# Side-chain replacements in a nanobody against a phage N-6-adenine-methyltransferase

Target, phage N-6-adenine-methyltransferase (possibly one domain of it): MINKALFSSNRKDWETPQELFNSLNSEFHFTLDAAANQYNHKCSKYYTVEDNGLLQDWSNETVFINPPYGNELKAWVRKAYYQNRIHNNLIVMLLPARTDTKWFHTYINNHAEIRFLKGRIKFVGAKYSAPFPSMVIIFHPQFDSIPEVDPDFAPVSESF

Starting nanobody (VHH): QVQLQESGGGLVQAGDSLRLSCAASGRILSINNMGWFRQAPGKEREFVAASGEKNYIADSVKGRFTISRNNAKNTVYLQMNSLKPEDTAVYYCVAEVWYDDDDSGGIYNENYWGQGTQVTVSS

Here is the predicted structure of the unmutated complex.
Amino acid sequence: MINKALFSSNRKDWETPQELFNSLNSEFHFTLDAAANQYNHKCSKYYTVEDNGLLQDWSNETVFINPPYGNELKAWVRKAYYQNRIHNNLIVMLLPARTDTKWFHTYINNHAEIRFLKGRIKFVGAKYSAPFPSMVIIFHPQFDSIPEVDPDFAPVSESF
Amino acid sequence: QVQLQESGGGLVQAGDSLRLSCAASGRILSINNMGWFRQAPGKEREFVAASGEKNYIADSVKGRFTISRNNAKNTVYLQMNSLKPEDTAVYYCVAEVWYDDDDSGGIYNENYWGQGTQVTVSS
């Protein structure tokens, strides 16, 4: 009944609004939803909580991630960062705009494209908009995988 | 850490009024629904009232109980009028709280419960 639903446990995973996913997907053409469940995945290939996307290899995928926002959030950010650097693939995350955190400055700032979303997202099934701002993080296939110390040098993965 | 503290319980006569208060403290981004459950001896805990996007009152107390809220103080109030012996119970405050922390950098949404306050209505 309605009174029981008011205080039922909320999951830590927040389902991405379909319109937002469609917009990102039209730009990036995702092949993998790395933090999904069997009832609300956004891609035909997906990892559930039981699969645990943190333990999976994301090579050869264009990845969409709306991770759980709790205590594992930084682990998801760290994995996305390293999977991009190791496999040179495109990885897009939907995150709370916690620019004050160590994980933002370690893995995102100066390593990824950041798009700050105007307004507050109303996640699927939520009665109201989230009490936090959101950002979209894009780890691009790297042009410069080697630190730039000589202007004549270019990374192997980038064409001049 | 978030804590809820109830106050205002006690012993009253049938027909009397009481006002319960519950204040949430700690590092809080926001509180969604905040309200009251009660548990009489030998019975299951049952919903009484909640304040959130709108106010919700259980049918069993509709017309006698009202709920109000002061968001600046993170406090919810239950005004209980025309009390009856069957209202005798431990009244528990509950709040759905959004919070963050610096260590994990995460954002959390959890329900918190108070310790309860006894309301006893004698004939």

The site consisted mostly of target loops, including L6 to S8, W14, Y69 to N71, R98, D100, K127, Y128, P131 and F132, with helix residues such as N3 and W103 and the strand residue P96. All three binder CDRs and part of the framework faced it. Residues were numbered sequentially along each chain, not by an antibody scheme.

The structures and all effects on binding were a prediction model's estimates, presumably reasonable but never measured. Each candidate made one replacement in the running best binder and was compared with it.

## 1. Y to R at position 108

Binder Y108, in CDR3, lay against target G70 and N71 and hydrogen-bonded to the N71 backbone. Arginine was predicted to be deleterious, and the starting design remained the running best. The model could not place this candidate with confidence, so its contacts offered no explanation. A flexible, charged chain may have been a poor substitute for a flat ring.

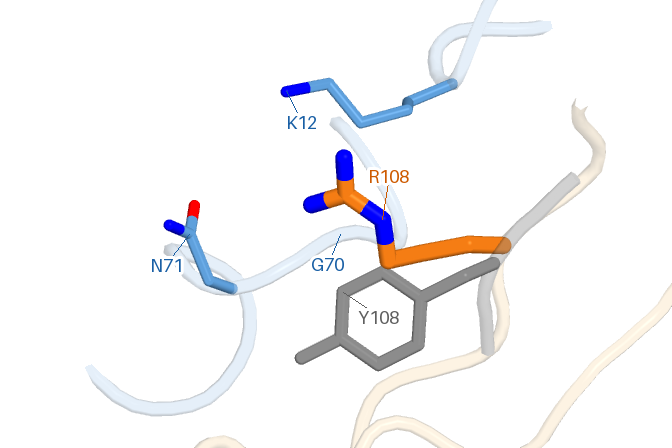
Y to R at position 108 near target K12, G70 and N71, with the old side chain gray, the new one orange and target residues blue. Only one of the repeated predictions is pictured each time, with dashes for its possible hydrogen bonds; the text counts only contacts that most of the models share.

## 2. Y to G at position 108

This candidate removed the side chain that had rested on target G70 and N71. The modelled interface deteriorated, and tyrosine stayed. Glycine made no consistent contact with the target, which suggested that the tyrosine's packing and hydrogen bond had been useful.

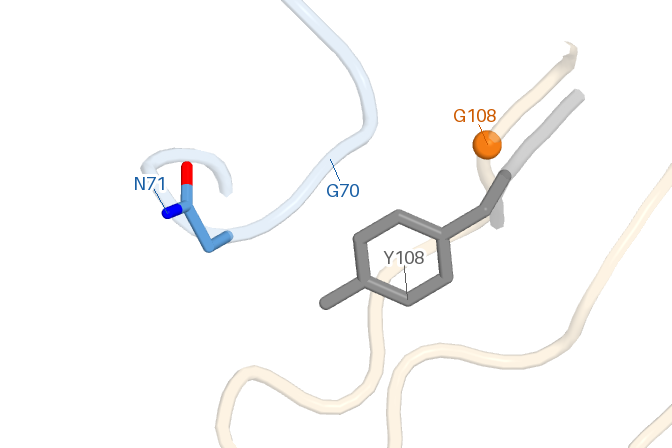
Y to G at position 108, with target G70 and N71.

## 3. Y to K at position 56

In CDR2, binder Y56 touched target I2 and L6. The replacement was predicted to be neutral and was not kept. Lysine held on to L6 but not I2, while binder N111 gained a hydrogen bond to the backbone of target S8. Lysine's hydrocarbon stem probably covered L6 adequately.

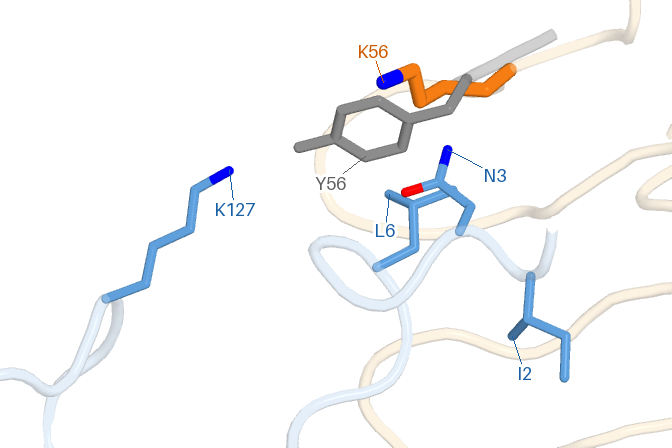
Y to K at position 56, with target I2, N3, L6 and K127.

## 4. L to I at position 29

Binder L29, in CDR1, had no stable contact with the target. With isoleucine the modelled interface improved, and this candidate became the running best.

I29 reached target P131. Elsewhere, binder D102 formed a salt bridge with target R98, and binder Y108 gained a further hydrogen bond to target N71. Branching closer to the backbone may have placed the nonpolar side chain better against the proline ring, though the distant changes could also have contributed.

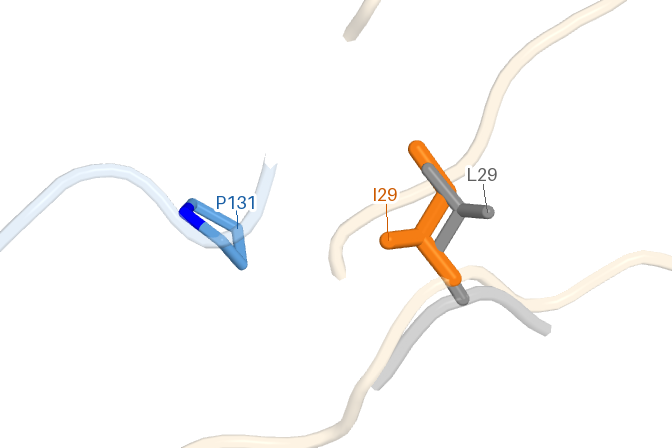
L to I at position 29, with target P131.

## 5. N to D at position 33

Binder N33, in CDR1, sat against target F7 and hydrogen-bonded to target Y128. Aspartate was predicted to be beneficial and joined I29 in the running best.

D33 kept both interactions, added packing against Y128 and formed a salt bridge with target K127. Binder E53 gained a backbone hydrogen bond to Y128, and binder Y56 a hydrogen bond to K127, while binder Y108 lost its recently added bond to target N71. Since aspartate and asparagine have nearly the same shape, the negative charge beside the lysine was the likely benefit.

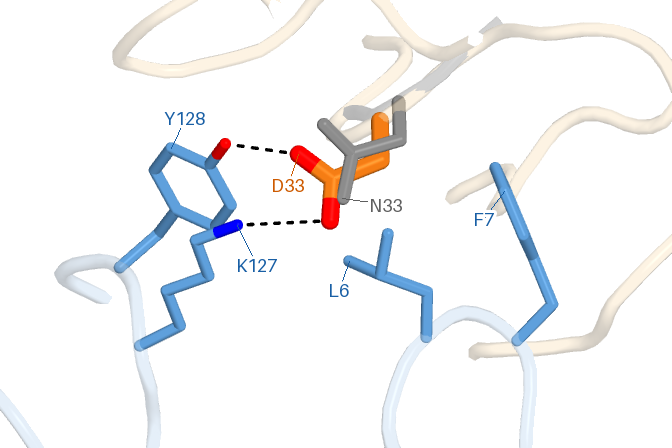
N to D at position 33, with target L6, F7, K127 and Y128.

## 6. D to Q at position 102

In the running best, binder D102 of CDR3 lay near target D100, a like charge, and no longer bridged to R98. Glutamine was predicted to be harmful and was set aside.

Q102 had no lasting target contact. Binder G105 and G106 lost their backbone hydrogen bonds to target W103 and R98, respectively, and binder S104 left target N71 to bond with W103 through its backbone. A shift in the loop apparently cost more than any relief from repulsion.

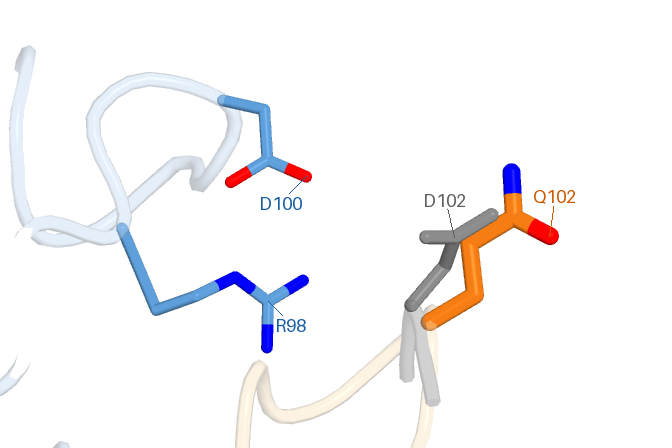
D to Q at position 102, with target R98 and D100.

## 7. D to S at position 33

Binder D33 contacted target F7, hydrogen-bonded to Y128 and paired with K127. Serine made the modelled interface deteriorate, so aspartate was retained. S33 touched only F7; binder Y56 also lost its bond to K127, and binder F47 its contact with target L6. Together with the asparagine comparison, this suggested that the position needed both reach and negative charge.

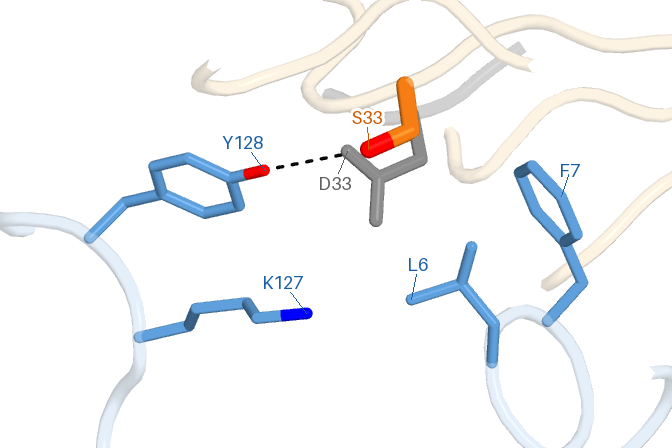
D to S at position 33, with target L6, F7, K127 and Y128.

## 8. E to Q at position 96

Binder E96, in CDR3, only grazed target F7 and N10. The prediction for glutamine was neutral, leaving the running best unchanged. Q96 hydrogen-bonded to the backbone of target S8, while binder Y56 lost its bond to target K127. These changes may have cancelled, or neither may have mattered much.

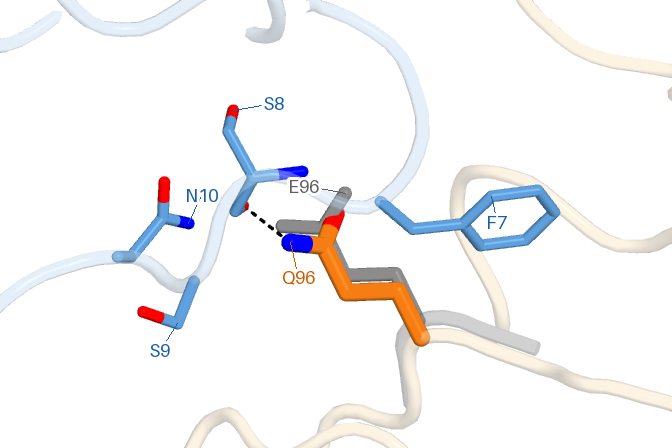
E to Q at position 96, with target F7, S8, S9 and N10.

## 9. Y to L at position 108

Here binder Y108 rested on target G70 and hydrogen-bonded to the backbone of target N71. Leucine was predicted to be strongly deleterious and was rejected.

L108 still touched G70 but could not make the hydrogen bond. Binder D100 lost its packing against target R98, and binder R27 and D102 moved away from nearby like charges, suggesting a wider shift. With arginine and glycine also unfavorable, the position seemed to need tyrosine's combination of ring and hydroxyl. The contacts did not explain why leucine's penalty was so large.

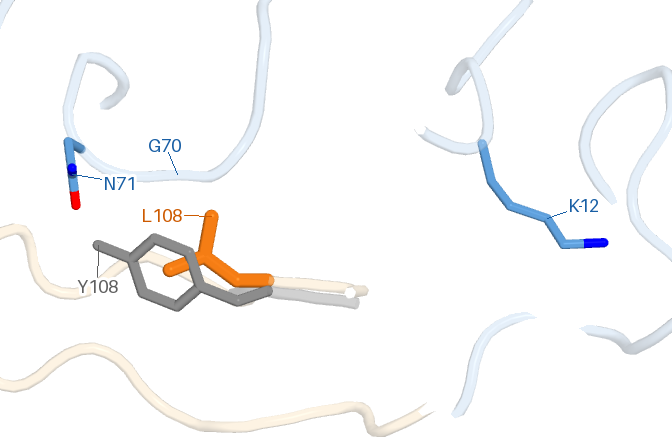
Y to L at position 108, with target K12, G70 and N71.

## 10. Y to F at position 56

Binder Y56 now hydrogen-bonded to target K127 besides touching I2 and L6. Removing its hydroxyl was predicted to be harmless but brought no gain, and tyrosine stayed. F56 contacted only L6, as lysine had. The I2 contact and the K127 bond therefore appeared dispensable.

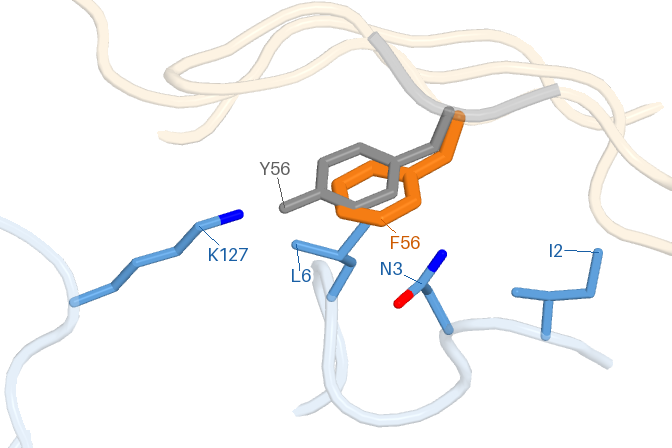
Y to F at position 56, with target I2, N3, L6 and K127.

## 11. D to N at position 103

Binder D103, in CDR3, made only glancing contact with target K74. The modelled interface was about as good with asparagine, which was not carried forward. N103 had no persistent target contact. The aspartate had probably been too loosely associated with the lysine for its charge to count.

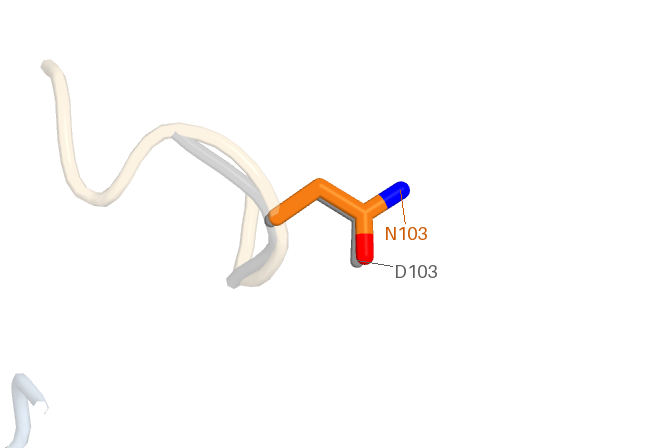
D to N at position 103, with no target residue close enough to be drawn.

## 12. D to Q at position 59

Binder D59, in CDR2, just brushed target M1. This replacement was predicted to be neutral, and the running best stood. Glutamine made no regular contact with the target, as might be expected at the rim of an interface.

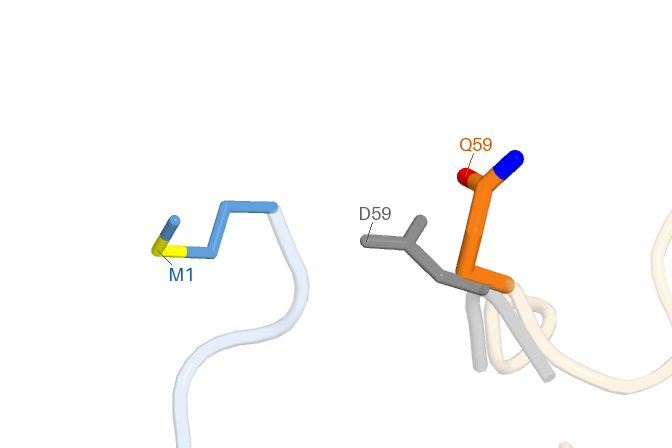
D to Q at position 59, with target M1.

## 13. W to D at position 98

Binder W98, in CDR3, nestled against target W14, P131 and F132. The modelled interface deteriorated sharply with aspartate, and tryptophan was kept.

D98 touched only P131. Binder D33 lost its packing against target Y128, binder Y56 lost its bond to target K127, and the backbone bond to target W103 passed from binder G105 to S104. A small charged group was presumably unable to cover this aromatic, nonpolar patch, and the disturbance seemed to spread.

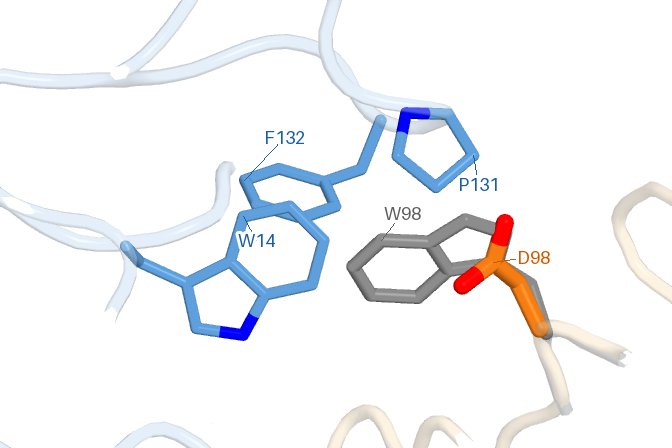
W to D at position 98, with target W14, P131 and F132.

## 14. G to V at position 35

Binder G35, at the end of CDR1, was marginally in contact with target F7. Valine was predicted to be harmful, so glycine remained.

V35 did meet F7, but binder D33 and A50 lost their contacts with that ring. Binder Y56 also lost its bond to target K127, while binder E96 gained one to target S8. Glycine had probably left room for F7, and the added bulk displaced the ring from its other partners.

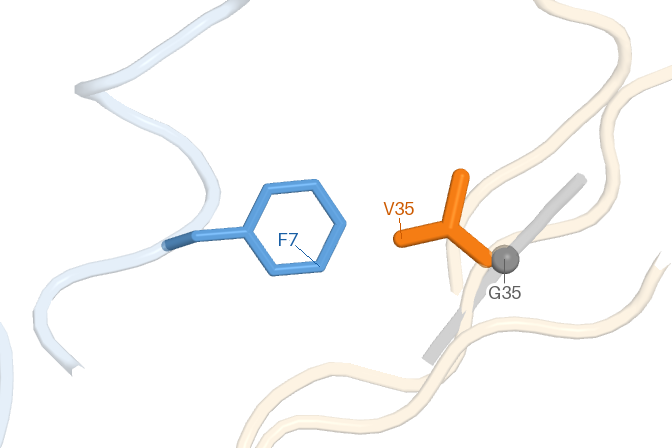
G to V at position 35, with target F7.

## 15. E to D at position 53

Binder E53, in CDR2, leaned on target Y128 and hydrogen-bonded to it through the binder backbone. The shorter acid was predicted to be helpful, and this candidate became the running best.

D53 preserved those interactions and added packing and a salt bridge with target K127. The charge was unchanged, so the gain probably came from holding the carboxylate in a better place, by the same lysine that binder D33 engaged.

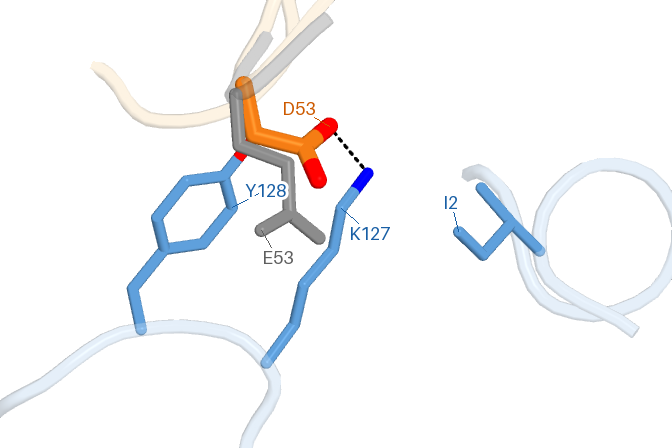
E to D at position 53, with target I2, K127 and Y128.

## 16. S to G at position 104

Binder S104, in CDR3, lay against target N71. Glycine was predicted to be deleterious and was not adopted. G104 made a backbone hydrogen bond to target W103, but binder G105 and G106 lost theirs to target W103 and R98. A third consecutive glycine may have let the loop slip out of its contacting shape.

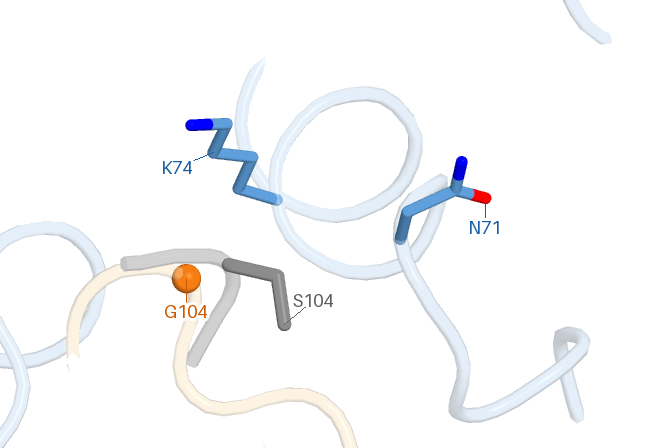
S to G at position 104, with target N71 and K74.

## 17. D to F at position 102

Binder D102 still sat near the like-charged target D100. With phenylalanine the modelled interface deteriorated, and aspartate stayed.

F102 found no stable partner on the target. Binder N111 gained hydrogen bonds to target S9 and N10, but the backbone bonds from binder G105 and G106 disappeared, as they had with glutamine. The same loss with two very different side chains suggested that aspartate helped shape the loop.

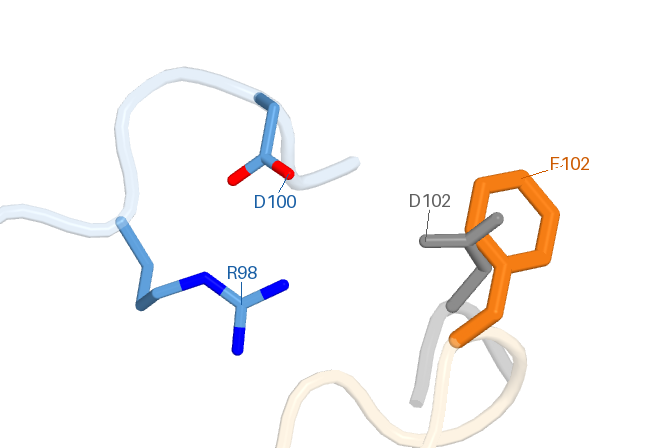
D to F at position 102, with target R98 and D100.

## 18. D to W at position 101

Binder D101, in CDR3, skimmed target R98. Tryptophan was predicted to be harmful and was discarded. W101 made no reliable target contact, and the backbone bond to target W103 again moved from binder G105 to S104. Binder R27 and D102 drew away from like charges, with no net benefit. The bulky ring probably disturbed the loop without finding a surface to cover.

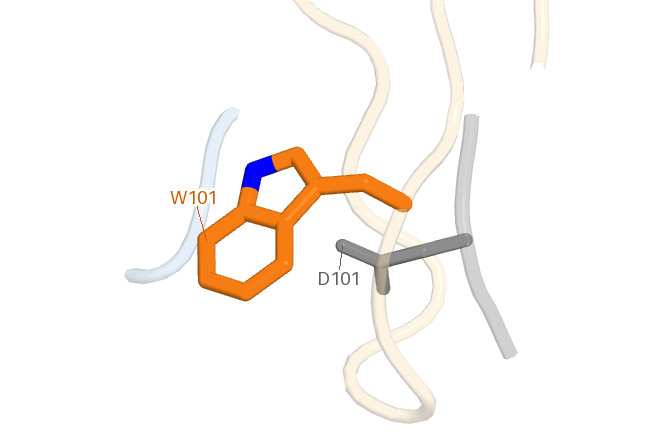
D to W at position 101, with no target residue close enough to be drawn.

## The overall best design

The best design was candidate 15, which carried L to I at position 29, N to D at position 33 and E to D at position 53. Its predicted binding was far better than the starting design's, although confidence in the modelled interface was only moderate.

Final sequence: QVQLQESGGGLVQAGDSLRLSCAASGRIISINDMGWFRQAPGKEREFVAASGDKNYIADSVKGRFTISRNNAKNTVYLQMNSLKPEDTAVYYCVAEVWYDDDDSGGIYNENYWGQGTQVTVSS

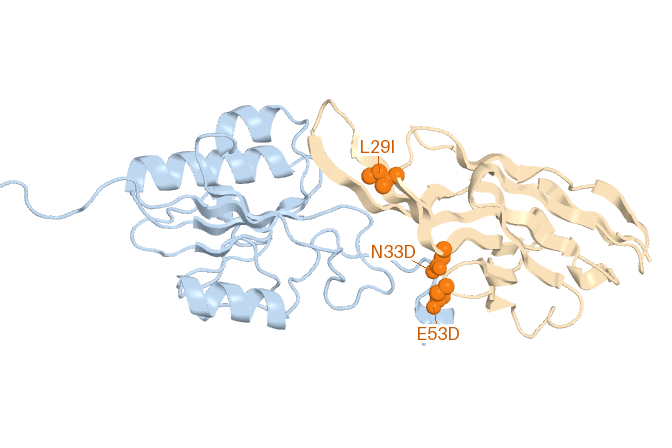
The whole final complex, with the target pale blue, the binder pale orange and side chains that differ from the start as orange spheres.

## What the predictions favored for this target

The predictions favored a large aromatic residue at binder position 98 against target W14, P131 and F132, with isoleucine at 29 also reaching P131. At 108 they favored tyrosine, which covered target G70 and bonded to the N71 backbone. Aspartates at binder positions 33 and 53 suited target K127 and Y128 better than the uncharged or longer alternatives tried.

Target F7 was surrounded by binder D33, F37, A50, V94 and N111, and the models preferred glycine at 35, apparently to leave it room. Binder D100 paired with target R98, and binder I107 contacted target Y69, P96, R98 and F132, but neither was varied. Binder positions 56, 59, 96 and 103 tolerated the replacements tried without predicted gain.

The predictions argued most strongly against aspartate at 98 and leucine at 108, and also against added bulk at 35. They favored keeping binder D101, D102 and S104, probably because these supported the backbone bonds that the neighboring glycines made to target W103 and R98. Even the like-charge pairing at binder position 102 was better left alone than replaced with glutamine or phenylalanine.